User: The target is a YiiX/YebB-like N1pC/P60 family cysteine hydrolase from Rosenbergiella collisarenosi.

Target sequence: MSGRSVYRGCALILGLPLLCWGNRVPPLVESGDLVFRTGDEAISSVITSMDSSGFSHVGILYLDHQQYYVIHATPAEHPGARDEVVVDTLEFFKARAKYHRVAYYHVSAPELSHRAAVNAALAQRGRPFSVLDARGIYCTELVDQAWAAAGYPLTQGRKTLHLPGATVELILPQHLIASPRLKNIAATQ

Starting minibinder: MYKYTLEDIKEYFLFFKYYKDKKLKKIPKLRKRGGGDDDDDEIIRNLIEIIIMFVGFVMMVINYLQ

The two are predicted to dock like this:
């Protein structure tokens, strides 16, 4: 007597574990946390050719009067702007993301250190952007220096460029993301 | 003597491309003057490009001879 197994209904037991796993809400981002993007600027293609994370740019989030801002070192992003450390709205920063690739990372540190990192980054406002000129500053370097001033250096290494007549060490997005202090906050936000 | 890798050479050309594009973008307002000054700027830019390509070629030769 060959029998076919007929489904007997046990969906209730299997449903409960899935609901528990699927109901966790990621933490809200806060001042001092990091926001990464993949940009379409000329420097972005240089960075993504050397970096495995898929991101080319990073800034520090800053909440002021219920609006999110991003403190970042960047080439000029609109007519008449200079290459410098600026404060942009989070909406403007995200609008520059190629393929809408934006990710948020929480920095595991005390709240006072988050405020100290934001203040350190704001103190660099107007400093010239440069990858090669040490008098300037670039996006990942700003983030690392700001958090180092807060007592929590983030970078997990550097990329060495061997140029004719110079050796340059760069912090790439992957070197920040590799920090044990960084935790991703839902890659979709 | 430092021995350049193919990756070093690729990265050199990527940075050259970035700085060249930035430099050329800055010059467009000079083209409105007219006359030989614009032609001289173009010649100088072309010479700079030739020098950069030559340096990259030398890096490749050094890599090959390793």
């Amino acid at each position: 007597m060959s029998g076919r197994s007929v489904y007997r209904g046990c969906a209730l037991i299997l449903g409960l574990p899935l609901l528990c796993w699927g109901n966790r809400v990621p933490p809200l981002v806060e001042s001092g946390d990091l926001v990464f993007r993949t940009g379409d600027e000329a420097i972005s293609s240089v960075i993504t050719s050397m970096d495995s994370s898929g991101f080319s740019h990073v800034g520090i989030l800053y909440l002021d009067h219920q609006q999110y801002y991003v403190i970042h070192a960047t080439p000029a992003e609109h007519p008449g702007a200079r290459d410098e450390v600026v404060v942009d709205t989070l909406e403007f920063f995200k609008a520059r993301a190629k393929y809408h690739r934006v990710a948020y990372y929480h920095v595991s540190a005390p709240e006072l250190s988050h405020r100290a990192a934001v203040n350190a980054a704001l103190a660099q406002r107007g400093r010239p952007f440069s990858v090669l000129d040490a008098r300037g500053i670039y996006c990942t370097e700003l983030v690392d220096q700001a958090w180092a001033a807060a007592g929590y250096p983030l970078t997990q290494g550097r990329k060495t460029l061997h140029l004719p007549g110079a050796t340059v060490e760069l912090i790439l997005p992957q070197h920040l993301i590799a920090s044990p202090r960084l935790k991703n906050i839902a890659a979709t936000q | 003597m430092y021995k350049y890798t193919l990756e070093d050479i690729k990265e050199y050309f990527l940075f050259f491309k970035y700085y060249k594009d930035k430099k050329l973008k800055k010059i467009p307002k000079l083209r409105k003057r007219g006359g030989g000054d614009d032609d001289d700027d173009e010649i100088i830019r072309n010479l700079i490009e030739i020098i950069i390509m030559f340096v990259g070629f030398v890096m490749m030769v050094i890599n090959y001879l390793q």

Expert: All structures and binding effects here are computational predictions, with no experimental measurements behind them.

User: The first mutant carries Glu7→His, Glu11→Arg and Leu14→Gly in the binder's first helix. The starting design has no reliable placement on the target, so the old contacts are unknown. Is the mutant a stronger binder?

Expert: No, it is predicted to be weaker, and the starting design remains the incumbent. The mutant has no reliable placement either, so contacts cannot explain the difference.

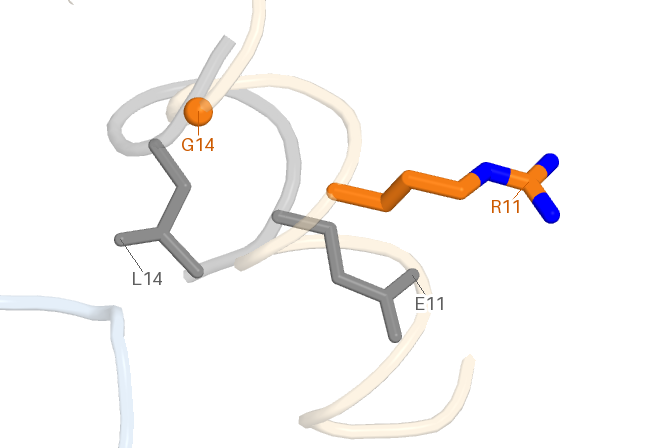
Glu11→Arg and Leu14→Gly, with the old binder laid onto the new pose; close-ups show old side chains gray, new ones orange and target residues blue, though none is near enough here. These views use one predicted model apiece and draw its polar contacts as dashes; the discussion ignores those that don't recur across predictions.

User: Next come Tyr2→Ser, Leu14→Lys and Val55→Met, again with no known contacts. Would dropping this mutant mean missing a better binder?

Expert: Yes, keep it: predicted binding is far better, and all three substitutions enter the incumbent. The binder now has a defined pose, with Lys14 against the target's Val46 and Ser49, while Ser2 and Met55 make no consistent contact. Lysine may suit the spot because its carbon chain can cover valine while its tip stays polar, but this mutant does not isolate its effect.

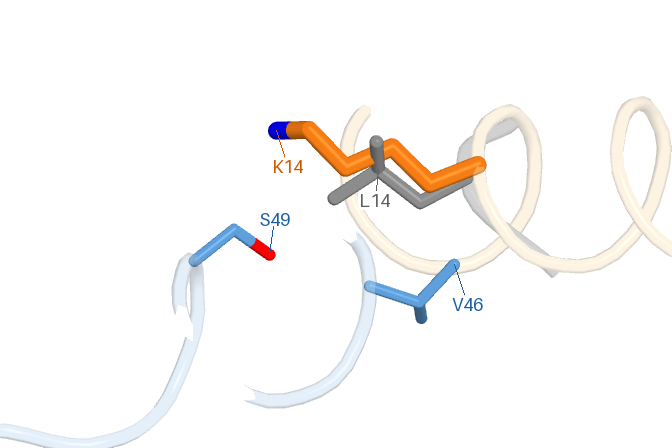
Leu14→Lys beside the target's Val46 and Ser49.

User: Would Asp8→Ser, Lys14→Arg and Gly56→Gln hurt the binder's grip? On the target, Asp8 touches His162, Lys14 meets Val46 and Ser49, and Gly56 grazes Pro164.

Expert: Yes, they are predicted to weaken it greatly. Arg14 keeps the same partners and Gln56 rests on the target's Pro164, but Ser8 loses His162. The binder's Tyr4 also loses a hydrogen bond to the backbone of target Leu163, and its Glu11 leaves target Leu161. Loosening along that target strand may be the cause, though no single substitution can be blamed.

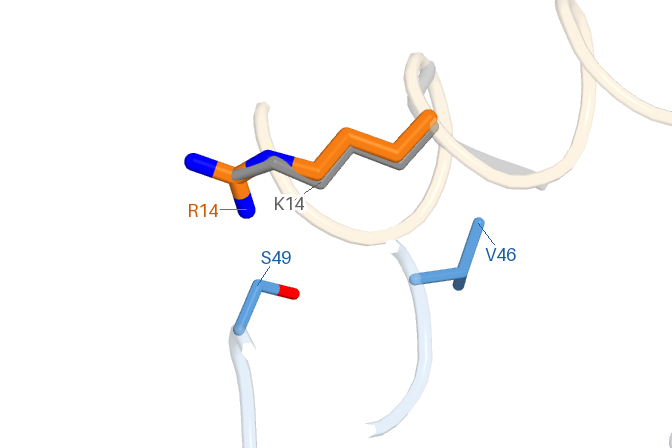
Lys14→Arg with the target's Val46 and Ser49.

User: Do Tyr12→Phe, Tyr18→Leu and Gly56→Met make a stronger binder than the incumbent? Tyr12 lies against the target's Leu163 and Pro164, Tyr18 covers its Ala42 and Ile43, and Gly56 is just within reach of its Pro164.

Expert: No, the prediction is far weaker, with no dependable pose. Losing Tyr12's hydroxyl, removing Tyr18's broad ring or adding bulk at position 56 could each contribute.

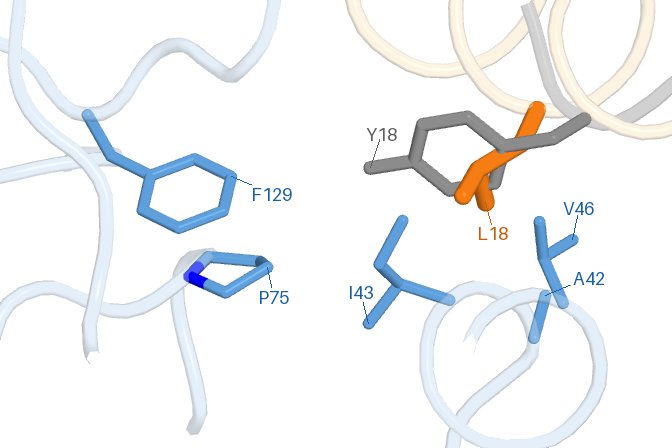
Tyr18→Leu near the target's Ala42, Ile43, Val46, Pro75 and Phe129.

User: Phe15→Tyr alters a binder residue nestled among the target's Val46, Met50, Val131, Leu132 and Leu161. Would I miss a better binder by skipping it?

Expert: No, drop it: predicted binding declines sharply and the pose becomes uncertain. The only addition is a hydroxyl, and these neighbors are all hydrophobic. The pocket probably lacks the room or the hydrogen-bond partner that it needs.

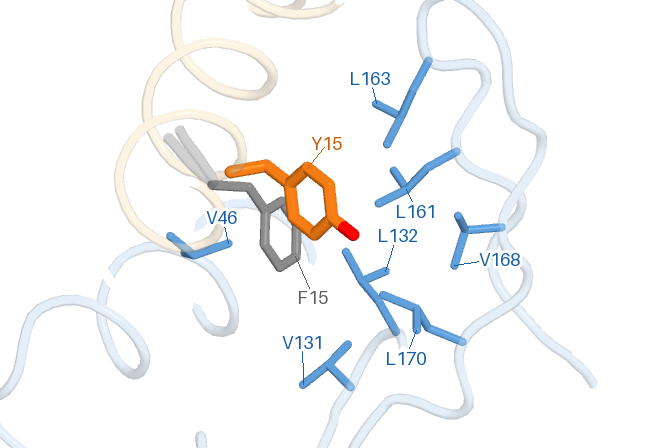
Phe15→Tyr among target residues including Val46, Val131, Leu132 and Leu161.

User: Would Tyr4→Trp, Glu11→Met and Met59→Pro loosen the hold? Tyr4 touches the target's His162 and hydrogen-bonds to its Leu163 backbone. Glu11 contacts target Met50 and Leu161 and forms a salt bridge with Lys159, while Met59 meets target Pro164.

Expert: Yes, binding is expected to weaken. Trp4 spreads over the target's His162, Leu163 and Pro164, hydrogen-bonding to the His162 backbone instead. Met11 retains only target Met50, and Pro59 has no lasting contact. The lost salt bridge, or a proline disturbing the binder's second helix, may outweigh anything the larger ring offers.

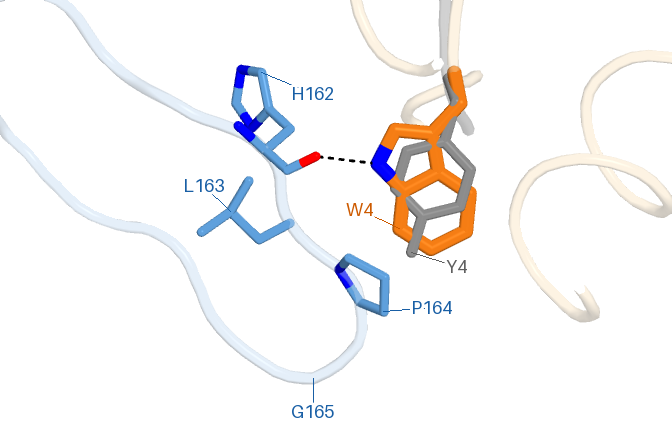
Tyr4→Trp along the target's His162, Leu163, Pro164 and Gly165.

User: Does a mutant with Glu7→Tyr, Asp8→Arg and Lys14→Ile beat the incumbent? Glu7 has no regular partner, Asp8 touches the target's His162, and Lys14 lies over its Val46 and Ser49.

Expert: No, it is modelled as far weaker and cannot be placed reliably. Reversing the charge at position 8 and removing the polar tip at 14 are both plausible causes, but they cannot be separated here.

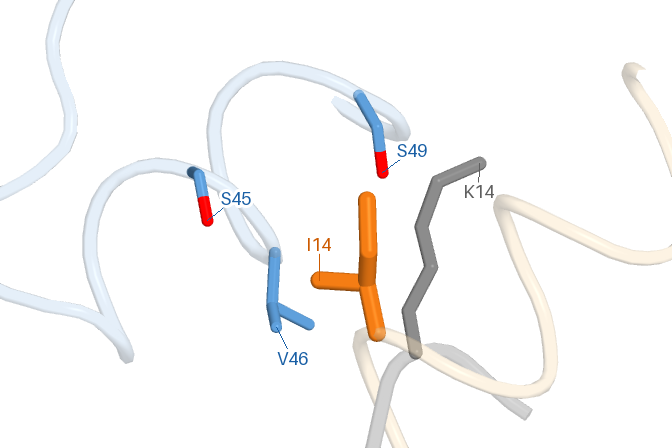
Lys14→Ile near the target's Ser45, Val46 and Ser49.

User: I'm tempted to leave out Ser2→Tyr, which restores the starting residue where serine makes no stable contact. Would I be passing up a better binder?

Expert: Yes, it is predicted to bind better and becomes the incumbent. Tyr2 reaches from the binder's N-terminal loop to the target's His162. Its ring probably supplies a packing surface that serine is too short to offer.

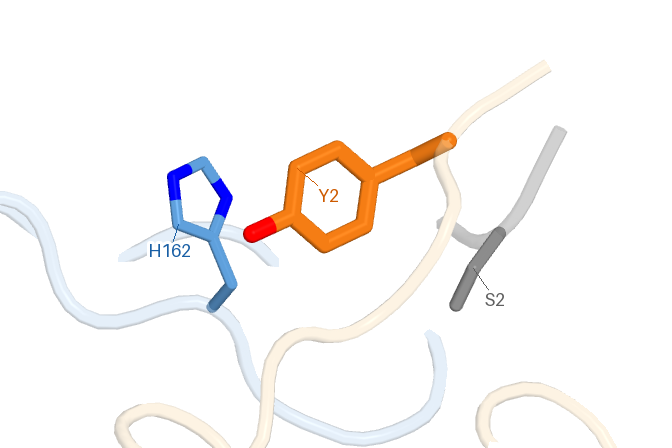
Ser2→Tyr beside the target's His162, with the old binder laid onto the new pose.

User: Would Tyr18→Leu, Lys22→His and Phe57→Trp harm binding? Tyr18 covers the target's Ala42 and Ile43, Lys22 forms a salt bridge with its Asp83, and Phe57 brushes its Pro164.

Expert: Yes, the predicted loss is large, and no trustworthy pose remains. Histidine is shorter than lysine and mostly uncharged, so it is a poor replacement in a salt bridge. Tyr18→Leu has now appeared twice in mutants that lose the pose, which suggests the ring matters without proving it.

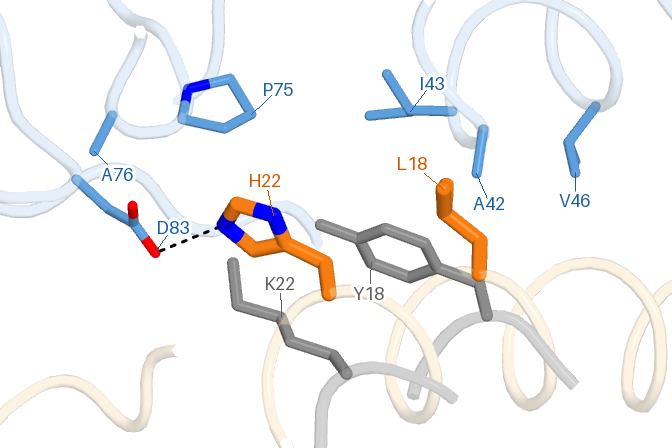
Tyr18→Leu and Lys22→His near target residues including Ala42, Ile43, Pro75 and Asp83.

User: Is the binder stronger with Phe13→Tyr, Lys14→Leu and Lys20→Phe? Of the old residues, only Lys14 holds steady contacts, with the target's Val46 and Ser49.

Expert: No, the prediction is about equivalent, so the incumbent stays. Leu14 keeps the target's Val46 but gives up Ser49, and neither Tyr13 nor Phe20 engages the target. The substitutions could each be neutral, or could offset one another.

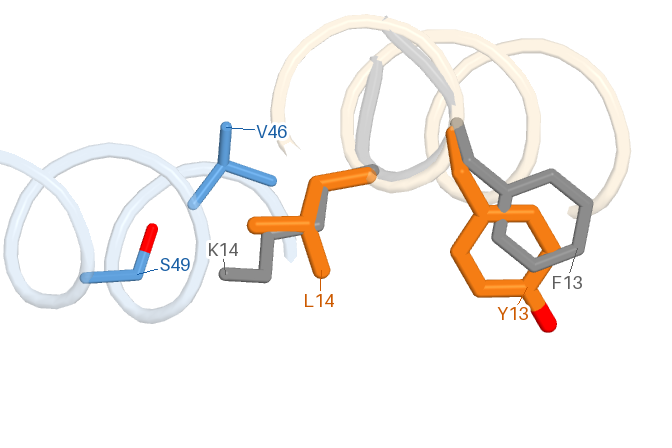
Lys14→Leu and Phe13→Tyr with the target's Val46 and Ser49.

User: What about Lys14→Leu alone, at that same spot over the target's Val46 and Ser49? Would discarding it cost me a better binder?

Expert: No, computed binding falls steeply. Leu14 only skims those residues. Elsewhere, the binder's Tyr2 gains a hydrogen bond to target His162, and its Met55 replaces Met60 against target Pro164. Lysine seems the better fit here, though the contacts don't explain why leucine is tolerated alongside Tyr13 and Phe20.

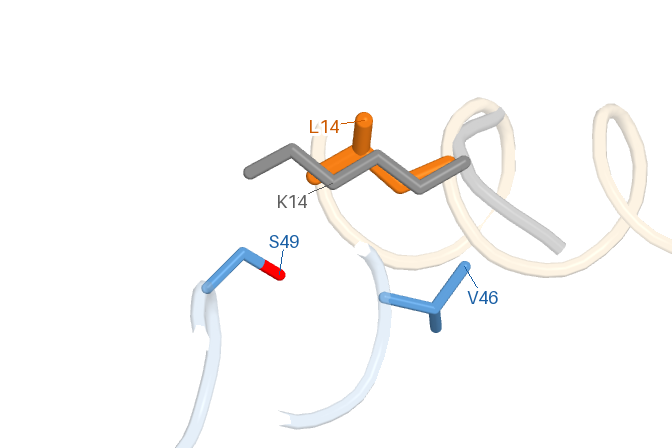
Lys14→Leu next to the target's Val46 and Ser49.

User: Asp8→Lys changes the binder residue resting against the target's His162. Would that hurt the grip?

Expert: Yes, it is expected to weaken binding greatly, and the placement becomes unreliable. A short acidic side chain may suit the neighboring histidine, which can donate a hydrogen bond or carry a positive charge. That also fits the losses with serine and arginine here, although those came with other substitutions.

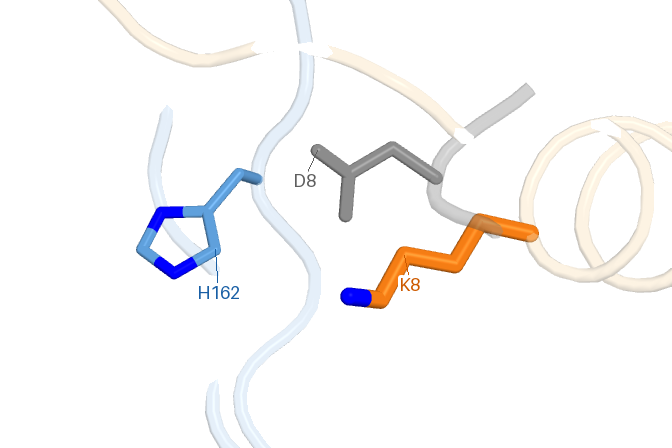
Asp8→Lys beside the target's His162.

User: Does Phe57→Leu outperform the incumbent? The phenylalanine, in the binder's second helix, makes only glancing contact with the target's Pro164.

Expert: No, predicted binding is equivalent, and the incumbent keeps Phe57. Leu57 has no persistent target contact, so the ring's light touch probably contributes little.

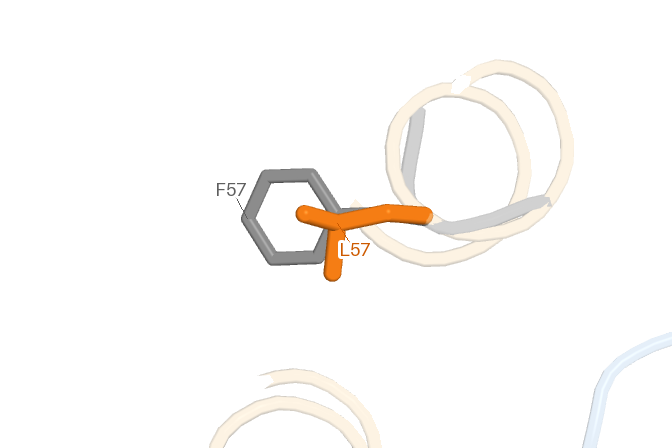
Phe57→Leu, with no target residue close enough to be drawn.

User: Suppose I set aside Lys14→Pro, Phe15→Leu and Lys22→Gln. Lys14 meets the target's Val46 and Ser49, Phe15 fills its hydrophobic pocket, and Lys22 pairs with its Asp83. Am I missing a better binder?

Expert: No, binding is predicted to decline. Pro14 touches only the target's Val46. Leu15 contacts target Val46, Leu132 and Leu163 but loses Met50, Val131 and Leu161, and Gln22 hardly reaches target Asp83. The binder's Tyr18 picks up Val46, apparently too little to offset some mix of an underfilled pocket, a lost salt bridge and a proline within the helix.

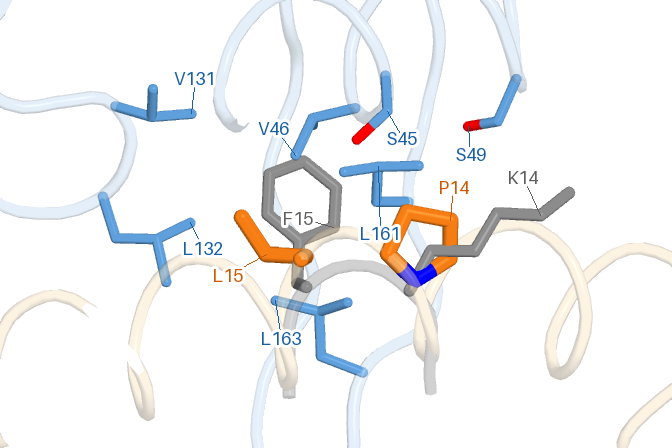
Phe15→Leu and Lys14→Pro among target residues including Val46, Ser49, Leu132 and Leu163.

User: Would Tyr4→Phe, Tyr18→Gln and Phe57→Gln weaken the hold? Tyr4 lies along the target's His162 and Leu163, hydrogen-bonding to the latter's backbone. Tyr18 covers target Ala42 and Ile43, and Phe57 grazes target Pro164.

Expert: Yes, severely in the prediction, which offers no credible pose. Phenylalanine lacks the hydroxyl that may anchor Tyr4, and glutamine is a poor match for a nonpolar patch. The blame could be shared, including with a polar residue at 57 unsettling the binder itself.

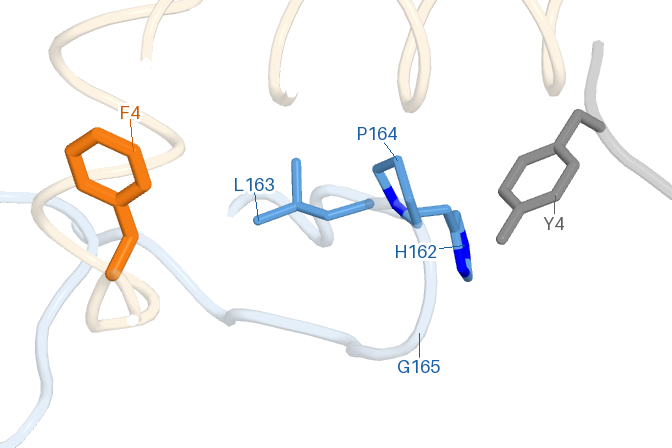
Tyr4→Phe near the target's His162, Leu163, Pro164 and Gly165, with the mutant laid onto the earlier design's pose.

User: Do Phe16→Tyr, Lys17→Arg and Pro28→Ala give a stronger binder? None of the old residues touches the target consistently.

Expert: Yes, this mutant is predicted to be stronger, and it becomes the incumbent. The new residues make no steady contact either, so the reason is unclear. Alanine favors a helix far more than proline does and might stabilize the binder's first helix, but the credit belongs to the set.

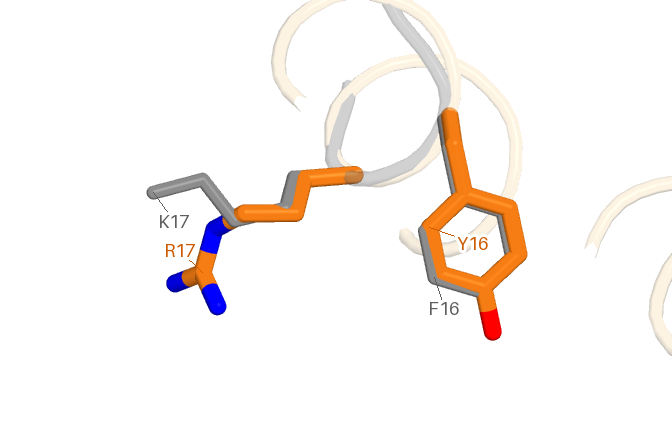
Phe16→Tyr and Lys17→Arg, with no target residue near enough to show.

User: In this incumbent, Lys14 lies against the target's Val46 and Ser49 and also hydrogen-bonds to Ser49. If I drop Lys14→Val, do I lose a better binder?

Expert: No, modelled binding is far worse. Val14 retains only the target's Val46, and the binder's Phe15 loses a contact with target Ile43. As with leucine alone, Tyr2 gains a hydrogen bond to target His162 and Met55 replaces Met60 at target Pro164. Valine is short, cannot hydrogen-bond through its side chain and is less at home in a helix, any of which may shift the binder.

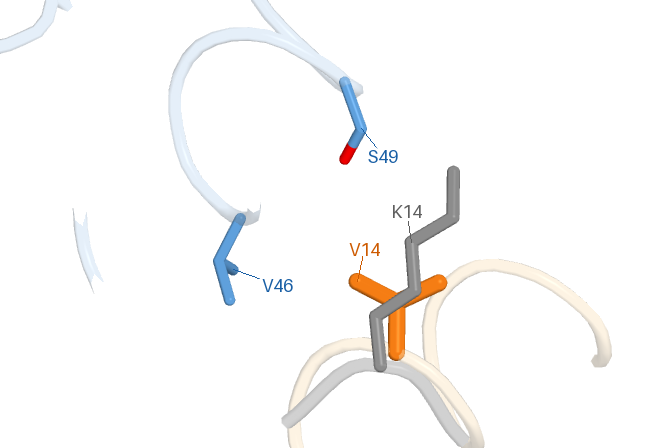
Lys14→Val beside the target's Val46 and Ser49.

User: Would Tyr4→Met, Glu11→Asp and Phe15→Tyr hurt the grip? Tyr4 holds the target's His162 and Leu163, including the backbone hydrogen bond. Glu11 touches target Met50 and Leu161 and pairs with Lys159, and Phe15 sits in the hydrophobic pocket, which now includes target Ile43.

Expert: Yes, binding is predicted to be far weaker, with no settled pose. Phe15→Tyr does that alone in an earlier design, so it may be enough here. Methionine also lacks tyrosine's ring and hydroxyl, and aspartate may be too short for the salt bridge.

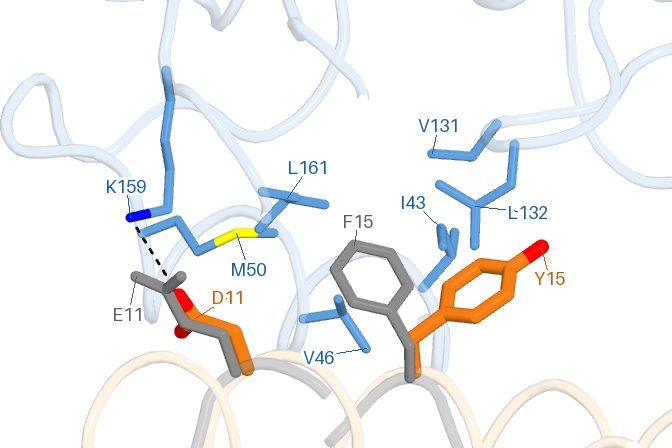
Phe15→Tyr and Glu11→Asp among target residues including Val46, Met50, Leu132, Lys159 and Leu161.

User: Which design comes out best overall?

Expert: The current incumbent, which has a confidently modelled interface and is predicted to bind far better than the start. It carries Leu14→Lys, Phe16→Tyr, Lys17→Arg, Pro28→Ala and Val55→Met, with Tyr2 restored.

Final sequence: MYKYTLEDIKEYFKFYRYYKDKKLKKIAKLRKRGGGDDDDDEIIRNLIEIIIMFMGFVMMVINYLQ

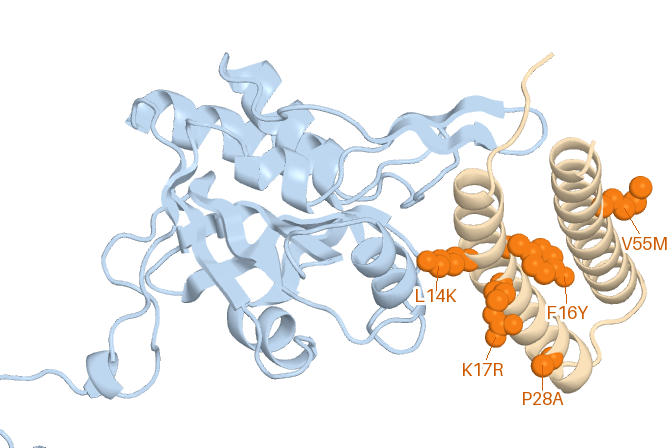
The whole final complex, with the target pale blue, the binder pale orange and side chains that differ from the start as orange spheres.

User: What does this target want from a binder?

Expert: The predictions favor a helix that places Phe15 in the pocket formed by the target's Ile43, Val46, Met50, Val131, Leu132 and Leu161. Beside it, they favor Lys14, long and polar-tipped, over target Val46 and Ser49. Along the target's strand, His162 is best met by an aromatic Tyr2 and an acidic Asp8. The support for these four binder positions comes from single substitutions.

Other preferences rest on combined substitutions and are less certain: Tyr4 bonding to the target's Leu163 backbone, Tyr12 against its Leu163 and Pro164, Tyr18 over its Ala42 and Ile43, and salt bridges from Glu11 to target Lys159 and from Lys22 to target Asp83. The binder's Tyr19 and Met60 touch target Leu132 and Pro164, respectively, but are untested. Position 57 tolerates leucine, and changes away from the interface can help.

The predictions argue against a hydroxyl on the ring at 15, a positive charge at 8, a lone swap of Lys14 for leucine or valine, and combinations that remove the contacting tyrosines or the salt bridges.